Mutating a minibinder against flagellar protein FlgN

The target was the bacterial flagellar protein FlgN: MQSNIIEKLYASFADLETAIESAKRTLAQKENVPAEIVERLKSYDGILAKQRGLAASLCEFINQGNWDEVSRHVGLINGLSAMIRDDARAILAALTDDTRVTEEEDINFC

The starting minibinder was: SPPPTTPEEALELIMRRIDRLSAELVARFVRQELAKGQNLSPEQRARYARGARRVLRVYLEYQYYRSLPDADFRAYRRRFRARVLRELDEVER

Predicted complex (target, then binder):
């Protein structure tokens, strides 16, 4: 039972890792990308590594019935997720504005 | 669905995977704890029920956080991040 939760959680981490690698790969093909954005994507790897460590500890605390530490670890995993999500949304907004400006210019006949 | 071919698609995928991760964690945890409760003493069942409610509360706090407009809640977001990082330091020593 505990292995099913942790197994699914690690599968979700692997899915997230794949999405992060896709972002790095597709961004590397784009010109004039600020170095800051590249470094922010690289920092997600470190956050994901911390989430994996928390998940390993979470399994132990679930087995112990230590609900204080269980809820703290779930909160930390979600909090780290929120940090990635906020940053990815900010990068997406920056790239979309640049893309929209380019598309708007192509449509503008004057 | 096909792999993303643009950075925009990949960033949207990151956000979807995060949302799925958070929901899967809570849903799986609650289901497993309810199943365990069927074979436990009344005292242990009460402890597991309290634990499940705490985990659900953590998830609802996360859902509330992600629903907030950035402009109106910037200070709250900073305090949330600071708390997460402080608690992470405490866990890691």
């Amino acid at each position: 039972m505990q292995s099913n939760i942790i197994e699914k959680l690690y599968a979700s981490f692997a899915d997230l890792e794949t999405a992060i690698e896709s972002a790095k790969r597709t961004l590397a093909q784009k010109e004039n990308v600020p170095a800051e954005i590249v470094e922010r994507l690289k920092s997600y790897d470190g956050i994901l590594a911390k989430q994996r460590g928390l998940a390993a500890s979470l399994c132990e605390f679930i087995n112990q019935g230590n609900w204080d530490e269980v809820s703290r670890h779930v909160g930390l995993i979600n909090g780290l997720s929120a940090m990635i999500r906020d940053d990815a949304r900010a990068i997406l907004a920056a790239l979309t504005d640049d893309t929209r400006v380019t598309e708007e210019e192509d449509i503008n006949f004057c | 669905s096909p792999p993303p071919t643009t950075p925009e698609e990949a960033l949207e995928l990151i956000m979807r995977r995060i949302d799925r991760l958070s929901a899967e964690l809570v849903a799986r945890f609650v289901r497993q704890e309810l199943a365990k409760g069927q074979n436990l003493s009344p005292e242990q069942r009460a402890r597991y029920a309290r634990g499940a409610r705490r985990v659900l509360r953590v998830y609802l706090e996360y859902q509330y956080y992600r629903s907030l407009p950035d402009a109106d809640f910037r200070a709250y977001r900073r305090r949330f991040r600071a708390r997460v990082l402080r608690e992470l330091d405490e866990v890691e020593r």

All structures and binding outcomes here were predicted by computation, and none has been measured.

The first variant was P7D/I18V. In the starting binder, the initial template, P7 rested against target T26, L27 and K30, and I18 against target L16, S81, I84 and R85. Predicted binding was severely impaired. No reliable pose emerged, so contacts could not explain the loss.

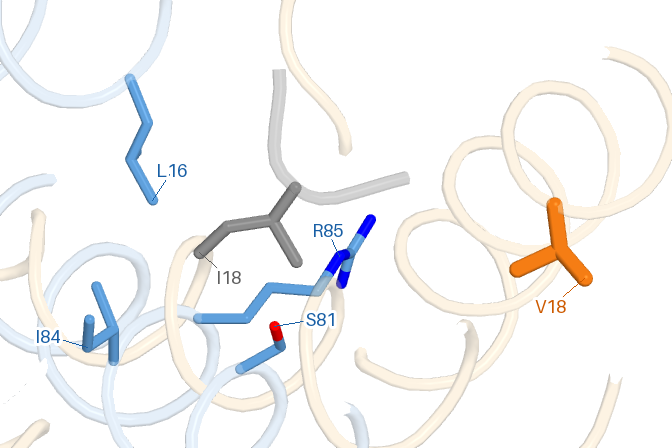
I18V overlaid on the template's pose near target L16, S81, I84 and R85, with the old side chain gray, the new one orange and target residues blue. These views use one predicted model apiece and draw its polar contacts as dashes; the text counts only contacts that most of the models share.

L11A/R17Q changed a first-helix leucine touching target A88, I91 and L92, and an arginine touching target D15 and L16. The prediction placed it far below the template. The pose was again uncertain, though alanine may have left a hydrophobic patch uncovered.

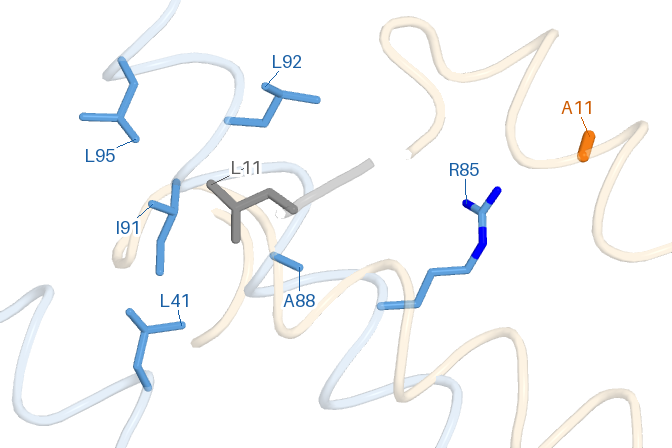
L11A overlaid on the template's pose near target A88, I91 and L92.

P7D/R17L replaced the proline beside target T26, L27 and K30 and the arginine beside target D15 and L16. It greatly weakened the modelled association. Both new residues kept those neighbours, and D7 added a salt bridge to target K30, but binder P4 and A10 lost target S22. Proline may have helped seat the start of the helix.

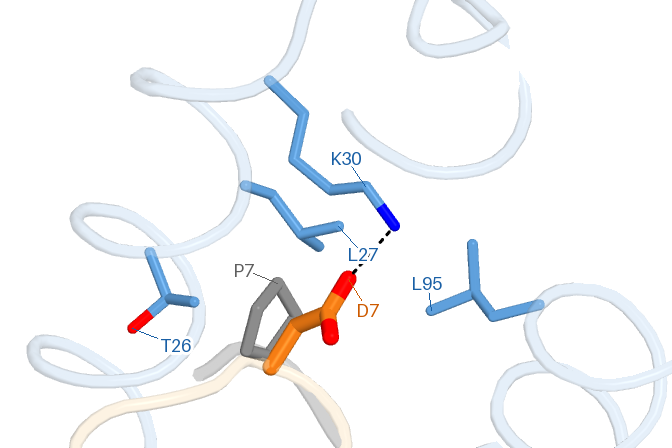
P7D with target T26, L27, K30 and L95.

S22A/A35V altered a first-helix serine that grazed target N78 and a loop alanine with no lasting contact. It was a large predicted improvement and became the template. Neither position gained contacts, although binder R28, L34 and R54 reached target I5, I62 and W67, respectively. The benefit may have been indirect, through alanine's preference for helices or a reshaped loop.

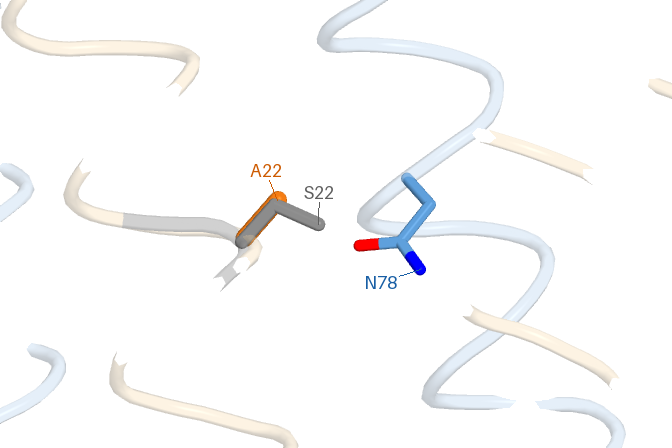
S22A with target N78.

In the third helix, V84I/E90D changed a valine lying on target G79 and L80 and a glutamate paired with target R72. No net effect on binding was predicted. I84 touched target L76, G79 and M83, while the shorter D90 lost the salt bridge, suggesting that this pairing was dispensable.

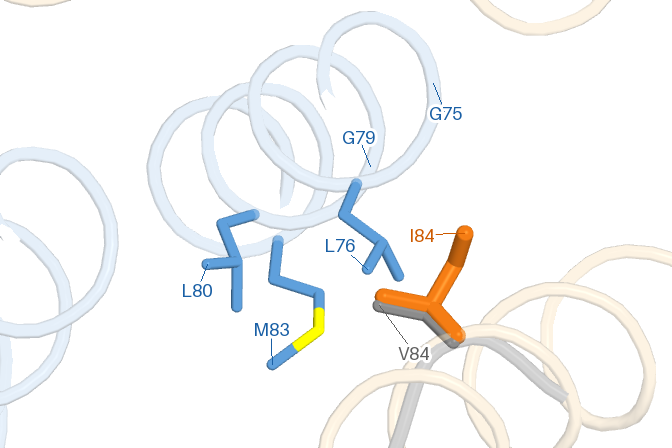
V84I with target L76, G79, L80 and M83.

L13M/L88N replaced two leucines, one against target A19 and the other against target K50 and L54. It came out level with the template in the prediction. M13 kept its contact, N88 lost target L54, and binder E92 lost its bridge to target K50. This end of the third helix seemed forgiving.

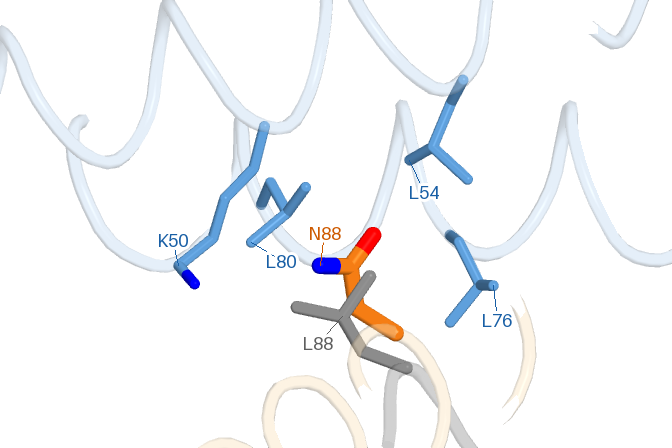
L88N with target K50 and L54.

E24S/V84G removed a glutamate that brushed target S12 and the valine over target G79 and L80. The computed association weakened sharply. S24 remained peripheral, and G84 only skimmed target L76. Glycine was the likelier cause, since it both removes packing and destabilizes helices.

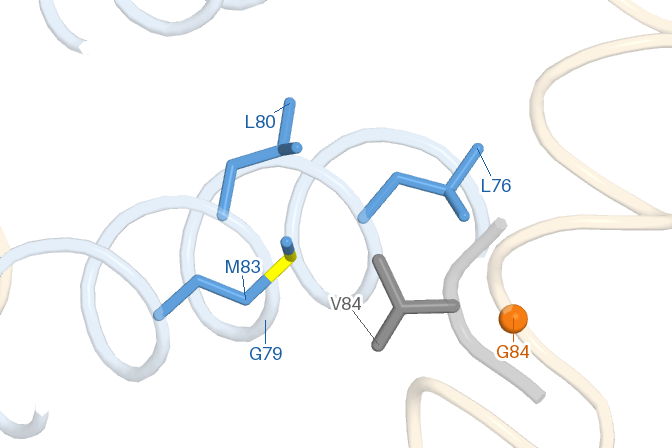
V84G with target L76, G79, L80 and M83.

P7D/L88V changed the proline on target T26 and L27 and the leucine on target K50 and L54. It was a major setback for predicted binding. D7 again bridged to target K30, while V88 met target K50, L76 and L80. Although never tested alone, P7D had now fared badly with three different partners, making it the main suspect.

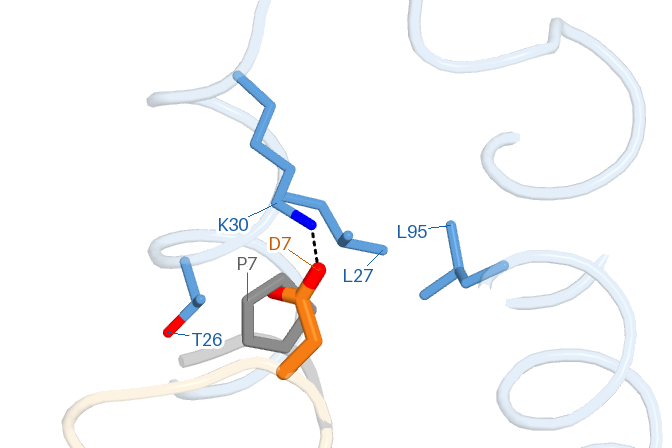
P7D beside target T26, L27, K30 and L95.

R81Q/E87I altered a third-helix arginine resting on target M83 and a glutamate just reaching target R72 and L76. A steep fall in predicted binding followed. Without a dependable pose, the cause remained unclear.

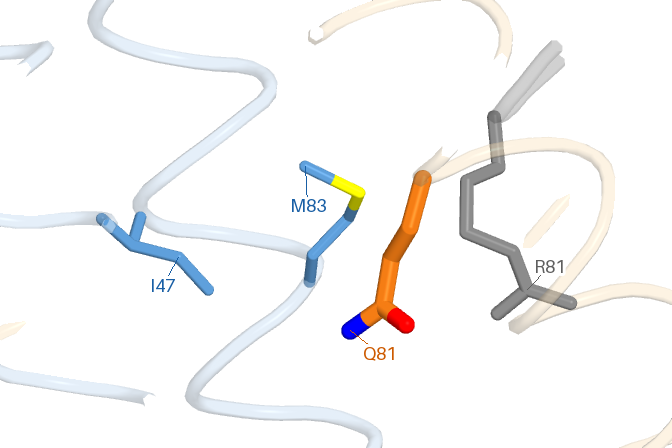
R81Q with target I47 and M83.

E24A/F29T replaced the glutamate near target S12 and a phenylalanine nestled among target I5, I62, W67 and V70. The calculation put it on a par with the template. A24 made no stable contact, and T29 touched only target V74. The ring was apparently expendable, and the tolerance at binder position 24 strengthened the earlier case against V84G.

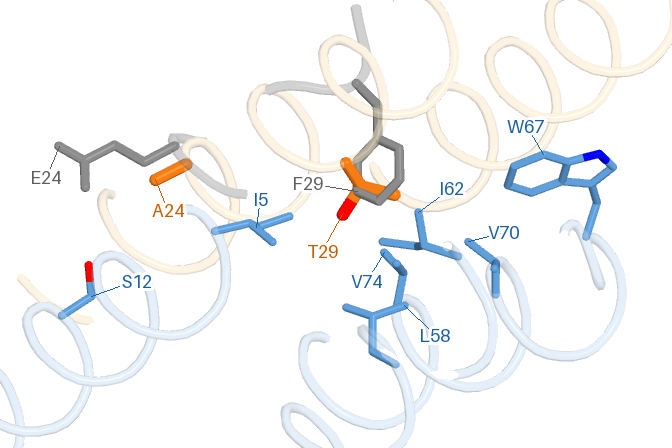
F29T and E24A with target I5, S12, I62, W67, V70 and V74.

I14A/Y65H changed a first-helix isoleucine on target A19 and I20, and a second-helix tyrosine that touched target A82 and hydrogen-bonded to target D86. It markedly weakened the predicted association. The pose shifted, leaving A14 on target A23, H65 without a steady partner and binder P7 off its patch. Either larger side chain may have held the binder in register.

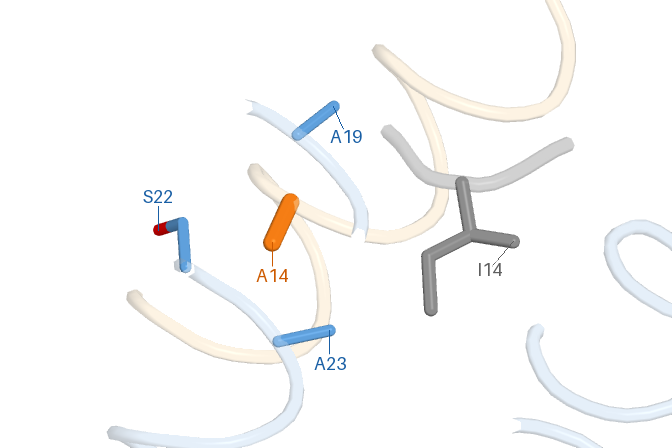
I14A near target A19, S22 and A23, with the old binder overlaid on the new pose.

L34F/Y62R replaced a loop leucine touching target I5 and I62 and a second-helix tyrosine touching target N78 and A82. It was an improvement for predicted binding and became the template. F34 spread across target I5, L58, I62, V70 and V74, taking over some contacts from binder F29, while R62 formed a salt bridge with target D86. Fuller hydrophobic packing, charge pairing or both could explain the gain.

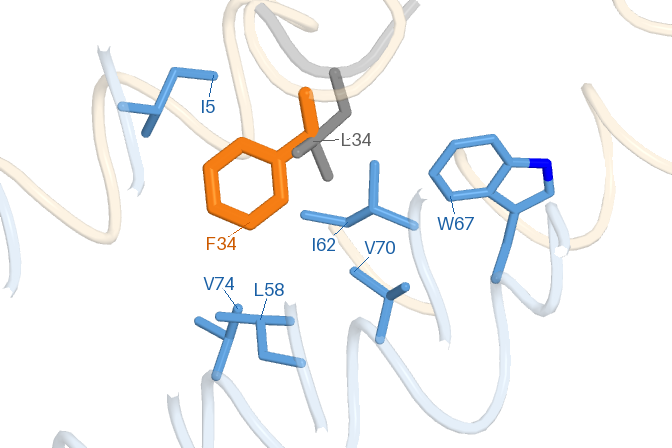
L34F among target I5, L58, I62, V70 and V74, with the old binder overlaid on the new pose.

I18N/Y48M changed the isoleucine among target L16, S81, I84 and R85 and a tyrosine on target W67. Predicted binding was essentially unaffected. Both replacements kept those neighbours, and N18 added a hydrogen bond to target S81, perhaps offsetting the cost of burying a polar group.

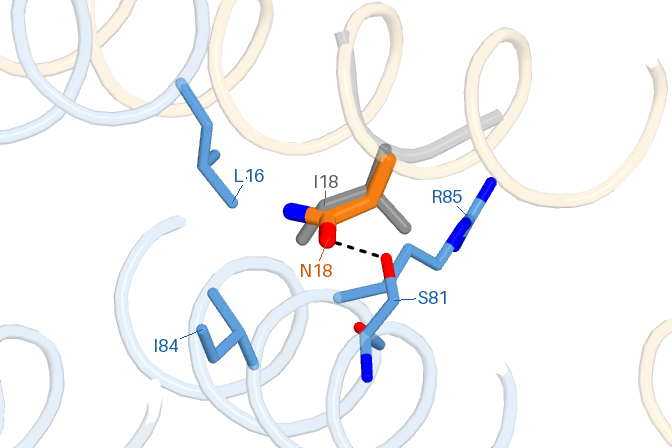
I18N with target L16, S81, I84 and R85.

L25V/R66A shortened a leucine on target L9, V74 and I77 and an arginine lying against the similarly charged target R85. The prediction placed it level with the template. V25 touched target N78 instead, and A66 made a backbone hydrogen bond with target R89. The leucine's packing did not appear essential.

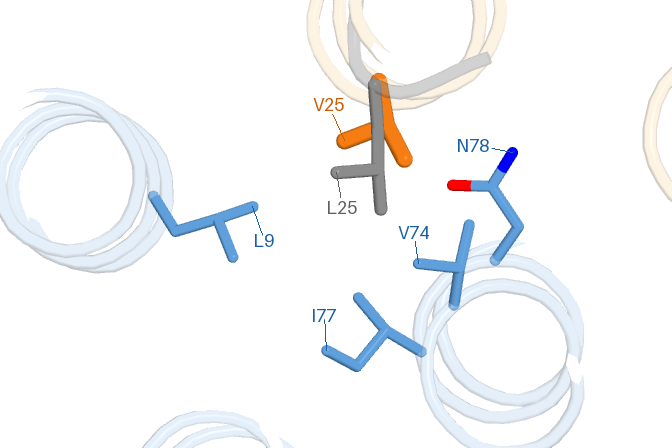
L25V with target L9, V74, I77 and N78.

E12D/R66A removed the same arginine and shortened a glutamate resting on target L92. It did not appreciably alter the modelled association. D12 lost its contact, and A66 repeated its backbone bond. Relieving the repulsion from target R85 seemed to offer little.

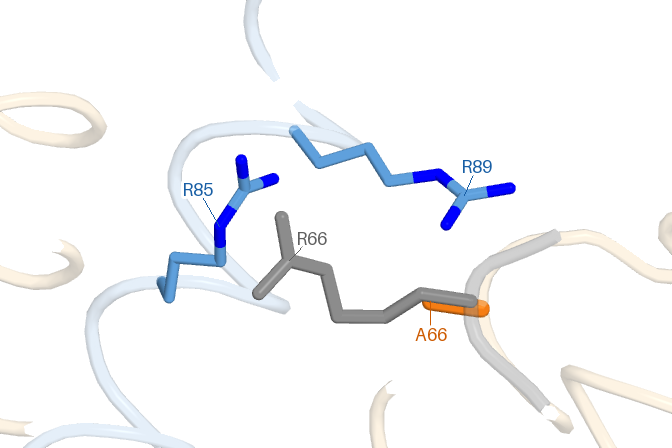
R66A with target R85 and R89.

L11V/L21I swapped the leucine on target A88, I91 and L92 and another on target S12 and F13. It was a neutral change for predicted binding. Both sets of contacts survived, and I21 added target L16. Valine presumably retained enough bulk at binder position 11, where alanine may not have.

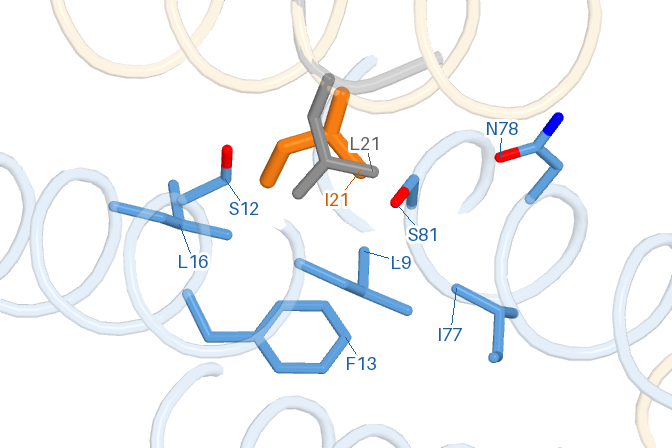
L21I with target S12, F13 and L16.

L21I/R66K revisited the leucine on target S12 and F13 and the arginine beside target R85. No net change in computed binding followed. I21 touched target S12 and L16, while K66 left a positive charge near target R85. Both mutations largely preserved the local chemistry, which probably explains the tolerance.

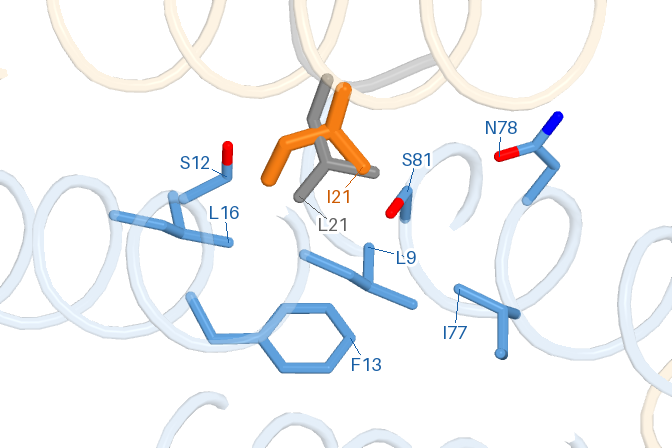
L21I beside target L9, S12, F13 and L16.

A22M/R77D replaced an alanine with a backbone hydrogen bond to target N78, and an arginine that touched target D86 and bridged to target D87. Its predicted binding matched the template's. M22 added packing on target N78, S81 and A82, while D77 lost the bridge and sat near the negative target D86. The effects may have cancelled, or both may have been small.

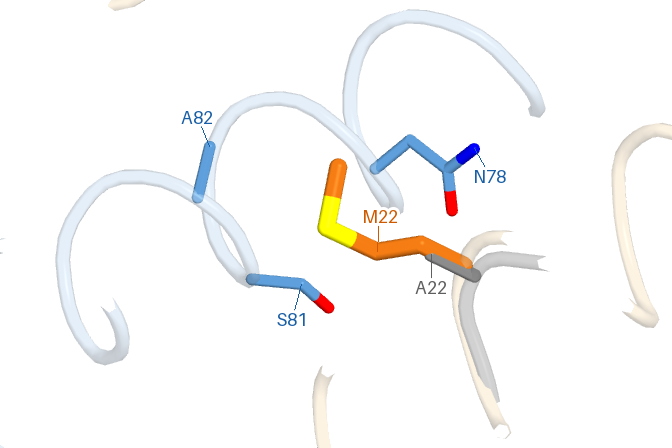
A22M with target N78, S81 and A82.

V35M/R77H changed the loop valine, which in this template touched target W67, and the arginine by target D86 and D87. It left the expected association about the same. M35 kept its contact, and H77 traded the salt bridge for a hydrogen bond to target D86, again suggesting that the bridge was optional.

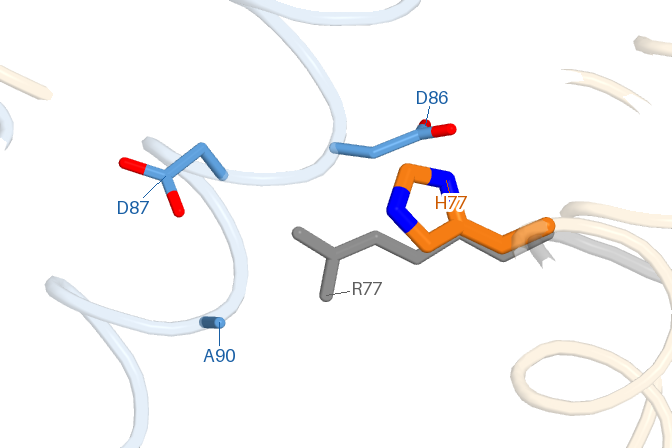
R77H with target D86, D87 and A90.

The best design carried S22A/L34F/A35V/Y62R and was predicted to bind far better than the start, with a confidently modelled interface: SPPPTTPEEALELIMRRIDRLAAELVARFVRQEFVKGQNLSPEQRARYARGARRVLRVYLERQYYRSLPDADFRAYRRRFRARVLRELDEVER

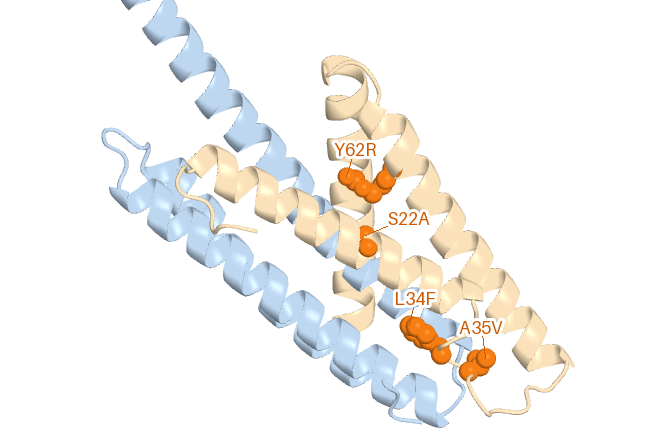
The final complex, with the target pale blue, the binder pale orange and side chains that differ from the start as orange spheres.

Against FlgN, the predictions favored a binder that laid hydrophobic side chains along the target's helices. On the binder's first helix, that meant proline at 7 against target T26 and L27, leucine or valine at 11 against target A88, I91 and L92, and isoleucine at 14 against target A19 and I20. On its third helix, valine or isoleucine at 84 covered target G79 and M83. The gains came in pairs whose members were never separated: binder A22 with V35, and an aromatic F34 in the patch around target I62 with a positive R62 facing target D86.

The predictions tolerated asparagine at binder positions 18 and 88, threonine at 29, and the loss of salt bridges from 77 and 90. They disfavored variants with aspartate at binder position 7, despite its new salt bridge, and those that cut 11, 14 or 84 down to alanine or glycine, although partner mutations may have contributed. R81Q/E87I was also disfavored. Overall, they favored preserving these hydrophobic anchors over trading them for an extra charge pair.